Side-chain recognition between a nanobody and a Streptomyces excisionase family protein

The target is an excisionase family DNA binding protein from Streptomyces, possibly a single domain of it, and the binder is a nanobody of 123 residues. Every structure and outcome described here comes from prediction, and none from experiment.

Target sequence: MSACLLSIPTVAAALDVDRRTVYRFIAAGDLSVVDLRTGPGRSRVRVPAASLDEFLSRRAVVMPTTRR

Starting nanobody: QVQLQESGGGLVQAGGSLRLTCALSERSFRTVYLGWFRQPPGKEREFVASLWPRVGLIHYTDSVKGRFTISRDNAENTLYLQMNSLKTEDTAVYYCAAHFKIPGPTTTYSVYWGQGTQVTVSS

This is the structural model for those sequences.
Amino acid sequence: MSACLLSIPTVAAALDVDRRTVYRFIAAGDLSVVDLRTGPGRSRVRVPAASLDEFLSRRAVVMPTTRR
Amino acid sequence: QVQLQESGGGLVQAGGSLRLTCALSERSFRTVYLGWFRQPPGKEREFVASLWPRVGLIHYTDSVKGRFTISRDNAENTLYLQMNSLKTEDTAVYYCAAHFKIPGPTTTYSVYWGQGTQVTVSS
Repeated sequence: MSACLLSIPTVAAALDVDRRTVYRFIAAGDLSVVDLRTGPGRSRVRVPAASLDEFLSRRAVVMPTTRR
Repeated sequence: QVQLQESGGGLVQAGGSLRLTCALSERSFRTVYLGWFRQPPGKEREFVASLWPRVGLIHYTDSVKGRFTISRDNAENTLYLQMNSLKTEDTAVYYCAAHFKIPGPTTTYSVYWGQGTQVTVSS
């Protein structure tokens, strides 16, 4: 359990995409999020590190190796 | 055209240490993820450790936390796994993996796997 919660800019950097793309993945349900709202004002959305690992695994295309 | 080659495996007594090395043949792709996985005898391949190089994020599976350390050398395009305090349960074939972003309008990633290196921990 990675308890690490990632900000949207961090996820964008990790995946090498812009923030708009990350928000699109969230809206589509491809990335799970938690809301860290701590009071009145804007919501603070975070991405659990495990959700990022799952997302990458679902979008990976396995390339042939030189053996097997 | 990326090839990954693991080395550093072998036979070691419980409590001992090994350092695995994963050499990547090229760096023309944009690396987003580097990882170590292992396949124990008769079991499915399982996650061990990962490094997200663009943000420096590192994760470990619970059973190796505190004992294993993932690291890399950017200049030599090499990934390492330092394994300390080895247990018989760590016996497995260890694989490295690298994920590269595929250029283009879609968000997809290529993954390359090494051939594996055997680690055997005897008591």

Residues are numbered sequentially along each chain, without an antibody numbering scheme. The starting design meets the target with all three binding loops. From CDR2, Trp52 lies against the target's Ala14, Leu15, Leu52, Asp53 and Leu56, with Val55 nearby on the helix bearing Ala14. The binder's Arg30, Arg54 and Lys101 gather around the target's Asp16, while its Tyr33 and His99 touch the target's Leu56. CDR3 runs alongside the target from Arg59 to Met63, joined to it by backbone hydrogen bonds. Each candidate makes one replacement in the best design so far and is compared with that design.

1. Tryptophan in place of Arg30, in CDR1, is predicted to be neutral. The arginine forms a salt bridge with the target's Asp16, whereas the tryptophan finds no lasting contact, and the binder's Arg54 also loses its hydrogen bond to the backbone of the target's Ala13. The salt bridge appears dispensable, perhaps because other basic side chains still attend Asp16. Arg30 stays.

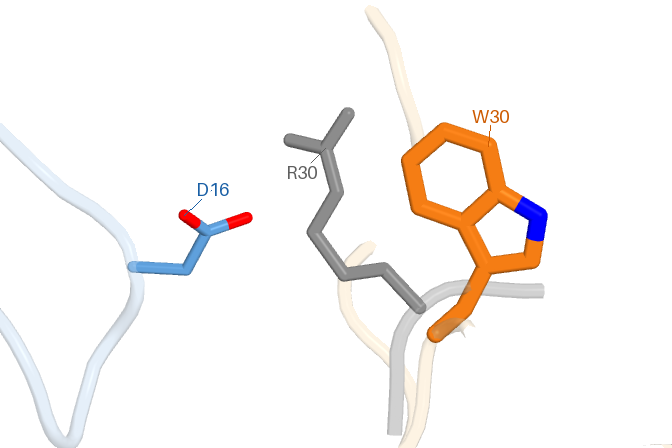
Tryptophan in place of Arg30 near Asp16, with the old side chain in gray, the new one in orange and the target in blue. Each close-up shows one of several predicted models, with close polar atoms joined by dashes; the description keeps to bonds found in a majority of the models.

2. With leucine in place of Val55, in CDR2, the candidate ranks far worse. Valine touches the target's Thr10, Ala13 and Ala14, and leucine keeps Thr10 and Ala14 but misses Ala13. So small a loss hardly explains so large a penalty. Leucine branches farther from the backbone, and that shape may fit poorly against this helix. Valine is retained.

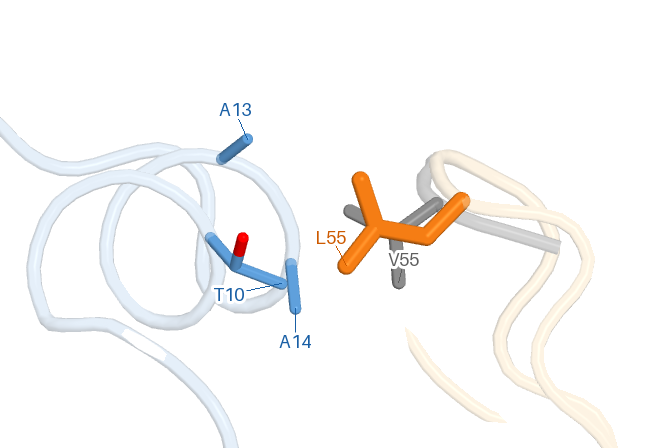
Leucine in place of Val55, with the target's Thr10, Ala13 and Ala14.

3. Tyrosine in place of His59, in CDR2, ranks about the same. The histidine only grazes the target's Ala49 and Asp53, while the longer tyrosine rests against Ala49 and reaches Ser2. This added contact brings no evident gain, and the replacement is not adopted.

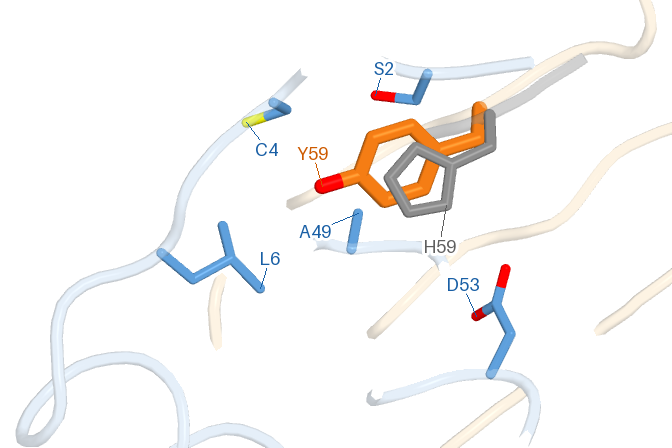
Tyrosine in place of His59, with the target's Ser2, Cys4, Leu6, Ala49 and Asp53.

4. Asparagine in place of Trp52, in CDR2, is predicted to be strongly deleterious. The indole spans the target's Ala14, Leu15, Leu52, Asp53 and Leu56 and hydrogen-bonds to Asp53. Asparagine reaches only Ala14, touching it and bonding to its backbone. The binder's Arg54 gains contact with Ala14, but its Tyr109 loses packing against Leu15. A small polar side chain presumably leaves too much of this hydrophobic patch uncovered, and tryptophan stays.

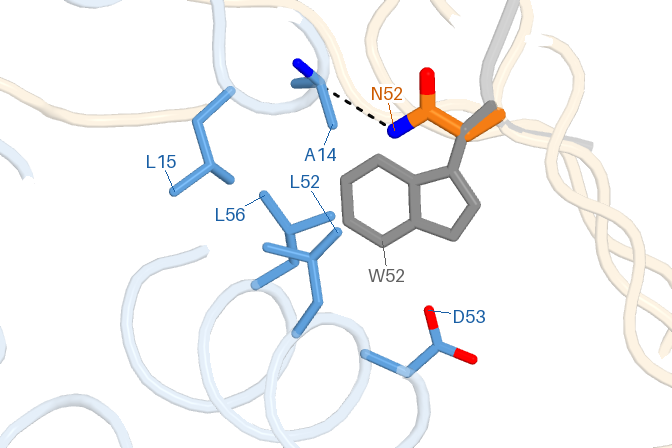
Asparagine in place of Trp52, with the target's Ala14, Leu15, Leu52, Asp53 and Leu56.

5. For aspartate in place of Thr107, in CDR3, the prediction is neutral. Both residues touch the target's Phe25 and make a backbone hydrogen bond with its Arg59, and aspartate adds contact with Thr21. The position seems to tolerate a negative charge without profiting from it. Threonine is kept.

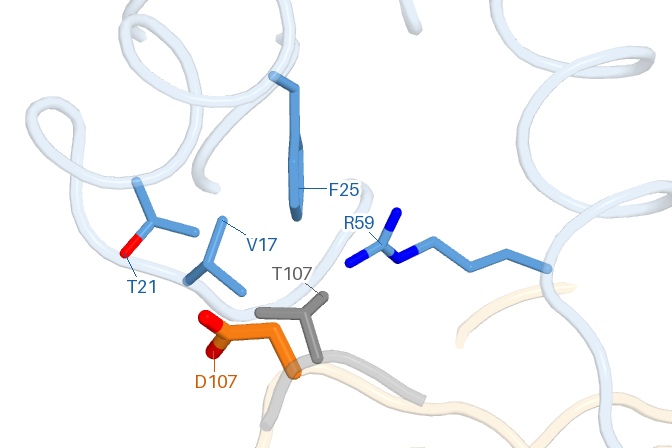
Aspartate in place of Thr107, with the target's Val17, Thr21, Phe25 and Arg59.

6. Isoleucine in place of Val55 leaves the ranking essentially unchanged. It preserves the contacts with the target's Thr10, Ala13 and Ala14, and the neighboring Arg54 of the binder now touches Ala14 too. Isoleucine has the mass of leucine but branches at the beta carbon like valine, which suggests that shape matters more than size here. The design keeps valine.

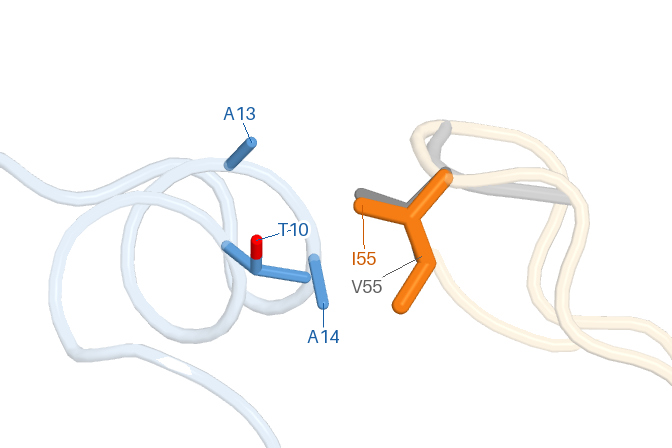
Isoleucine in place of Val55, with the target's Thr10, Ala13 and Ala14.

7. Tryptophan in place of Tyr109, in CDR3, is predicted to be beneficial. Like tyrosine, it hydrogen-bonds to the backbone of the target's Leu15, lies against Leu15 and Leu56, and pairs with the main chain of Val61. It also reaches Phe25, Phe55 and Arg59, although the backbone bond to Arg59 disappears. The binder's Lys101 loses its bond to the Asp16 backbone, and its Thr107 loses contact with Phe25. Fuller occupation of a hydrophobic, partly aromatic site probably outweighs these losses. This candidate becomes the best design so far.

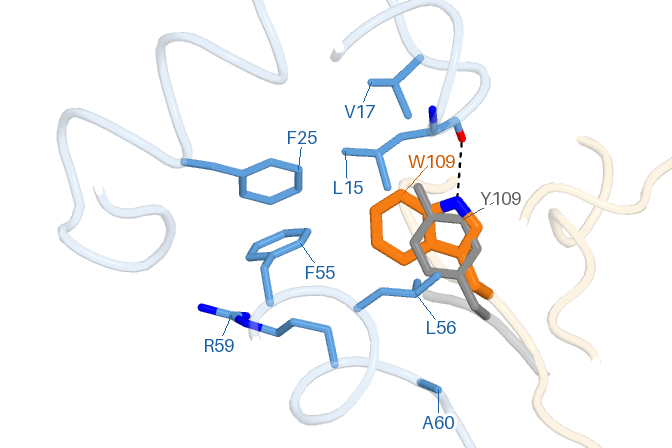
Tryptophan in place of Tyr109, with the target's Leu15, Val17, Phe25, Phe55, Leu56, Arg59 and Ala60.

8. Phenylalanine in place of Leu57, in CDR2, ranks about level with the best design so far. Leucine touches the target's Leu6, and the aromatic ring extends this to Cys4 and Ala49. As at the binder's position 59, covering more of this region yields no predicted advantage. Leucine remains.

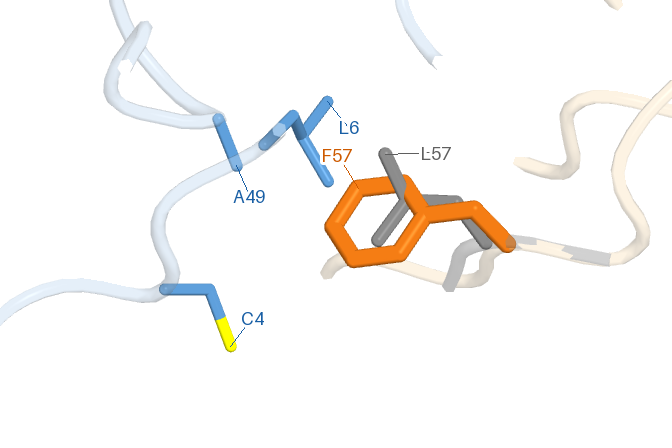
Phenylalanine in place of Leu57, with the target's Cys4, Leu6 and Ala49.

9. Isoleucine in place of Leu57 is predicted to be neutral. Either isomer rests against the target's Leu6, so branching seems to matter much less here than at the binder's position 55. The replacement is not carried forward.

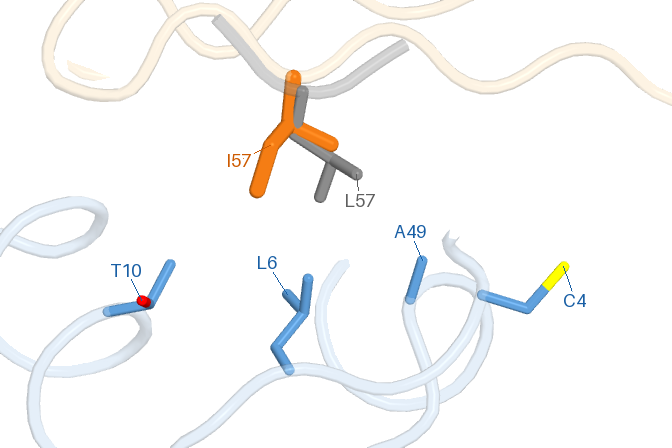
Isoleucine in place of Leu57, with the target's Cys4, Leu6, Thr10 and Ala49.

10. With methionine in place of Trp52, the candidate ranks much worse. Of the indole's partners on the target only Leu52 remains, and the nanobody shifts its position. The binder's Tyr33, Phe37 and Lys101 pick up interactions with the target's Asp53, Ser57 and Asp16, respectively. However, Trp109 loses Leu56 and its backbone bond to Val61, and Ser110 loses Met63. Taken with the asparagine result, this implies that hydrophobicity alone is insufficient, and that the broad, rigid, hydrogen-bonding indole helps seat the whole binder. Trp52 is retained.

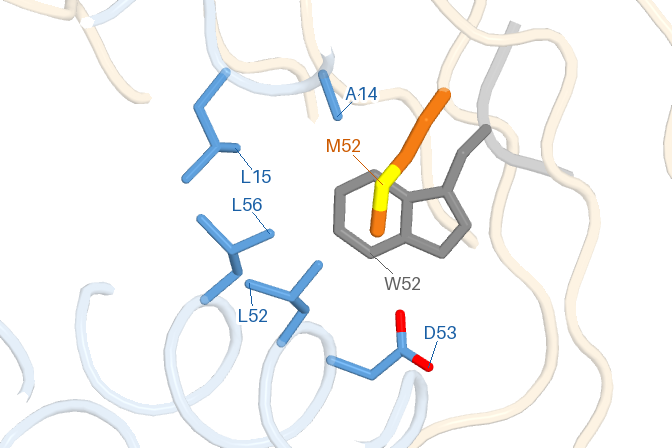
Methionine in place of Trp52, with the target's Ala14, Leu15, Leu52, Asp53 and Leu56.

11. Alanine in place of Ser110, in CDR3, makes no appreciable difference to the ranking. Both small residues touch the target's Met63, and the binder's Gln3 gains a contact with the target's Thr66. The serine hydroxyl appears to contribute little, but removing it offers no gain, so serine stays.

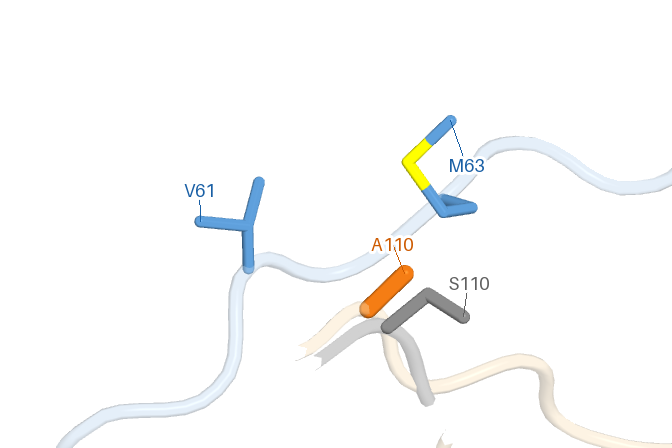
Alanine in place of Ser110, with the target's Val61 and Met63.

12. Serine in place of His99, in CDR3, is predicted to be deleterious. The histidine ring sits against the target's Leu56, which the short serine scarcely reaches, and the binder's Val111 also loses contact with the target's Val62. The ring's bulk probably helps enclose Leu56 and may support the rest of CDR3. Histidine is kept.

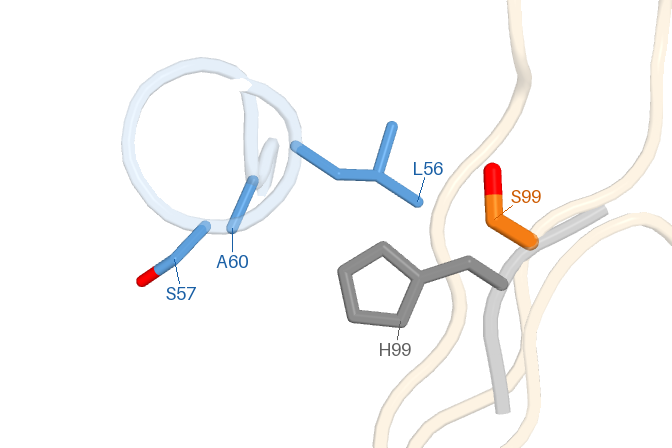
Serine in place of His99, with the target's Leu56, Ser57 and Ala60.

13. Proline in place of Arg54, in CDR2, ranks worse. Arginine lies against the target's Asp16, forms a salt bridge with it and hydrogen-bonds to the backbone of Ala13. Proline merely touches Ala14, and a new contact between the binder's Gln3 and the target's Thr66 does not compensate. Lost polar interactions are a likely cause, though proline may also strain the loop. Arg54 remains.

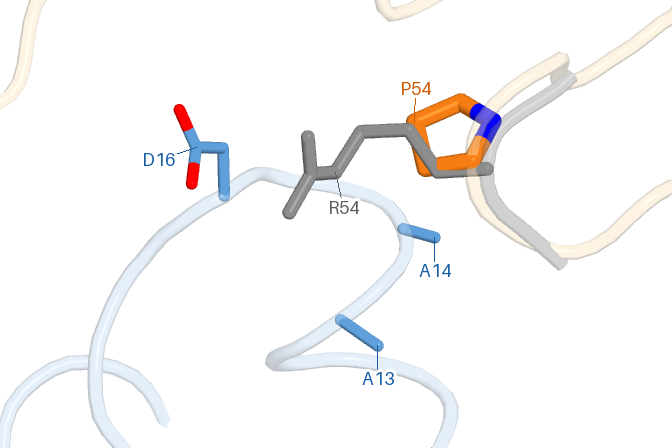
Proline in place of Arg54, with the target's Ala13, Ala14 and Asp16.

14. With alanine in place of Val111, in CDR3, the candidate ranks better. Valine touches the target's Ala60 and Val62 and, in the best design so far, pairs with the backbone of Val61. Alanine gives up Ala60, keeps the others and restores the backbone bond with Met63 seen in the starting design. The binder's Trp109 now reaches Ala60, and its Thr107 trades the target's Thr21 for Phe25. A smaller side chain plausibly lets the two main chains settle together. Ala111 is carried forward alongside Trp109.

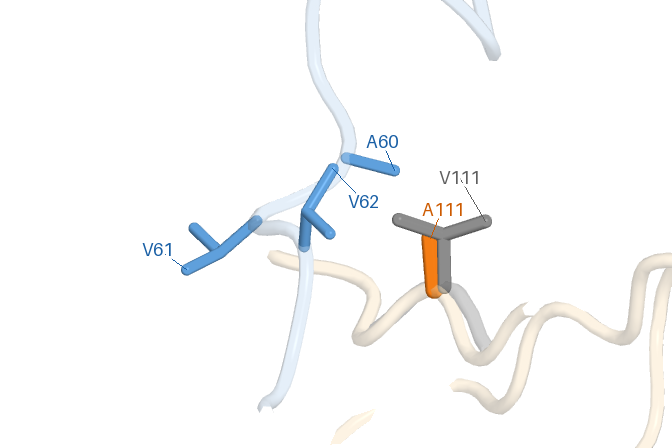
Alanine in place of Val111, with the target's Ala60, Val61 and Val62.

15. Arginine in place of Tyr33, in CDR1, is predicted to be beneficial. Tyrosine offers only contact with the target's Leu56. Arginine preserves that contact while adding a salt bridge to Asp53 and hydrogen bonds to the Asp53 backbone and to Ser57, and the binder's Thr107 regains the target's Thr21. A long aliphatic stem with a charged tip seems well matched to a helix that presents leucine beside polar groups. Arg33 joins Trp109 and Ala111 in the best design so far.

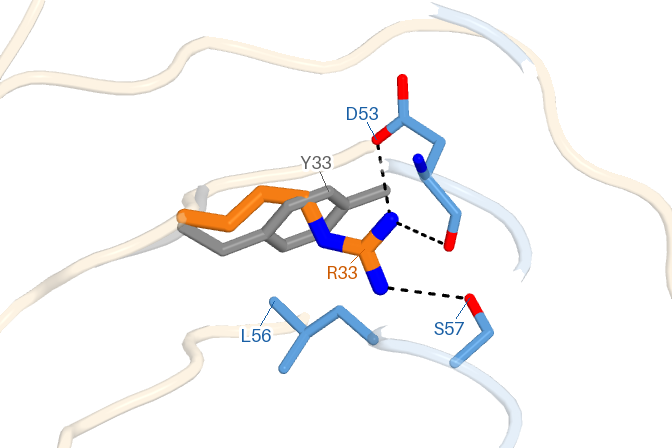
Arginine in place of Tyr33, with the target's Asp53, Leu56 and Ser57.

16. Arginine in place of Lys101, in CDR3, ranks about the same. Both lie against the target's Asp16, and arginine adds a hydrogen bond to its backbone, while the binder's Thr107 loses the target's Thr21. Either long basic side chain appears adequate, and lysine stays.

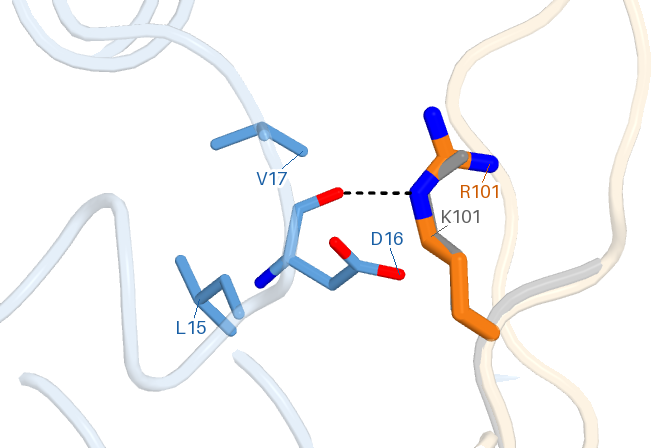
Arginine in place of Lys101, with the target's Leu15, Asp16 and Val17.

17. Isoleucine in place of Leu57, now in a design containing Ala111 and Arg33, is again predicted to be neutral. Contact with the target's Leu6 persists, and the changes elsewhere seem to create no preference between the isomers. Leucine is retained.

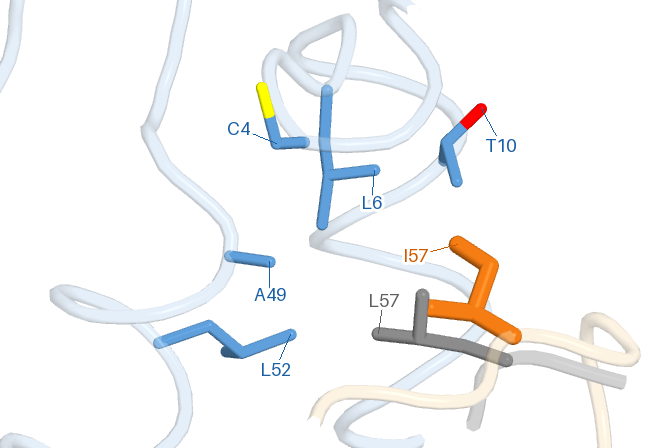
Isoleucine in place of Leu57, with the target's Cys4, Leu6, Thr10, Ala49 and Leu52.

18. For alanine in place of Thr107, the ranking hardly moves. Threonine touches the target's Thr21 and Phe25, and alanine only Phe25. Since aspartate is also tolerated, this side chain probably contributes little to recognition. Threonine stays.

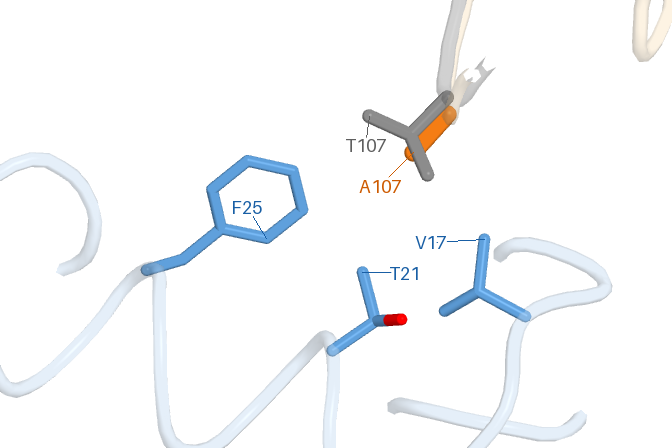
Alanine in place of Thr107, with the target's Val17, Thr21 and Phe25.

The best design overall is candidate 15, which carries Arg33, Trp109 and Ala111. It ranks far better than the starting design, and its interface is predicted with confidence.

Final nanobody: QVQLQESGGGLVQAGGSLRLTCALSERSFRTVRLGWFRQPPGKEREFVASLWPRVGLIHYTDSVKGRFTISRDNAENTLYLQMNSLKTEDTAVYYCAAHFKIPGPTTTWSAYWGQGTQVTVSS

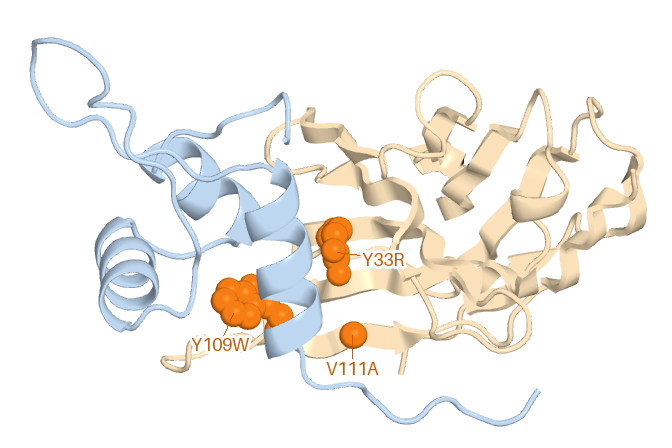
The final complex, with the target in pale blue, the binder in pale orange and the side chains that differ from the start as orange spheres.

The predictions favor a binder that covers the target's hydrophobic surface around Leu15 and Leu56 with two tryptophans. The one at position 52 also reaches the target's Ala14, Leu52 and Asp53, and the one at 109 extends to Phe25 and Phe55. Around them, the preferred binder side chains are a beta-branched valine or isoleucine at 55, a histidine at 99 against Leu56, and arginines at 33 and 54 facing the target's Asp53 and Asp16. A small alanine at 111 is favored where CDR3 pairs with the backbone of the target's Val61 and Met63.

Binder positions 30, 57, 59, 101, 107 and 110 accept the replacements tried, and extra contacts there bring no predicted gain. The changes to avoid, by these predictions, are a smaller side chain in place of Trp52 and leucine at 55, followed by serine at 99 and proline at 54.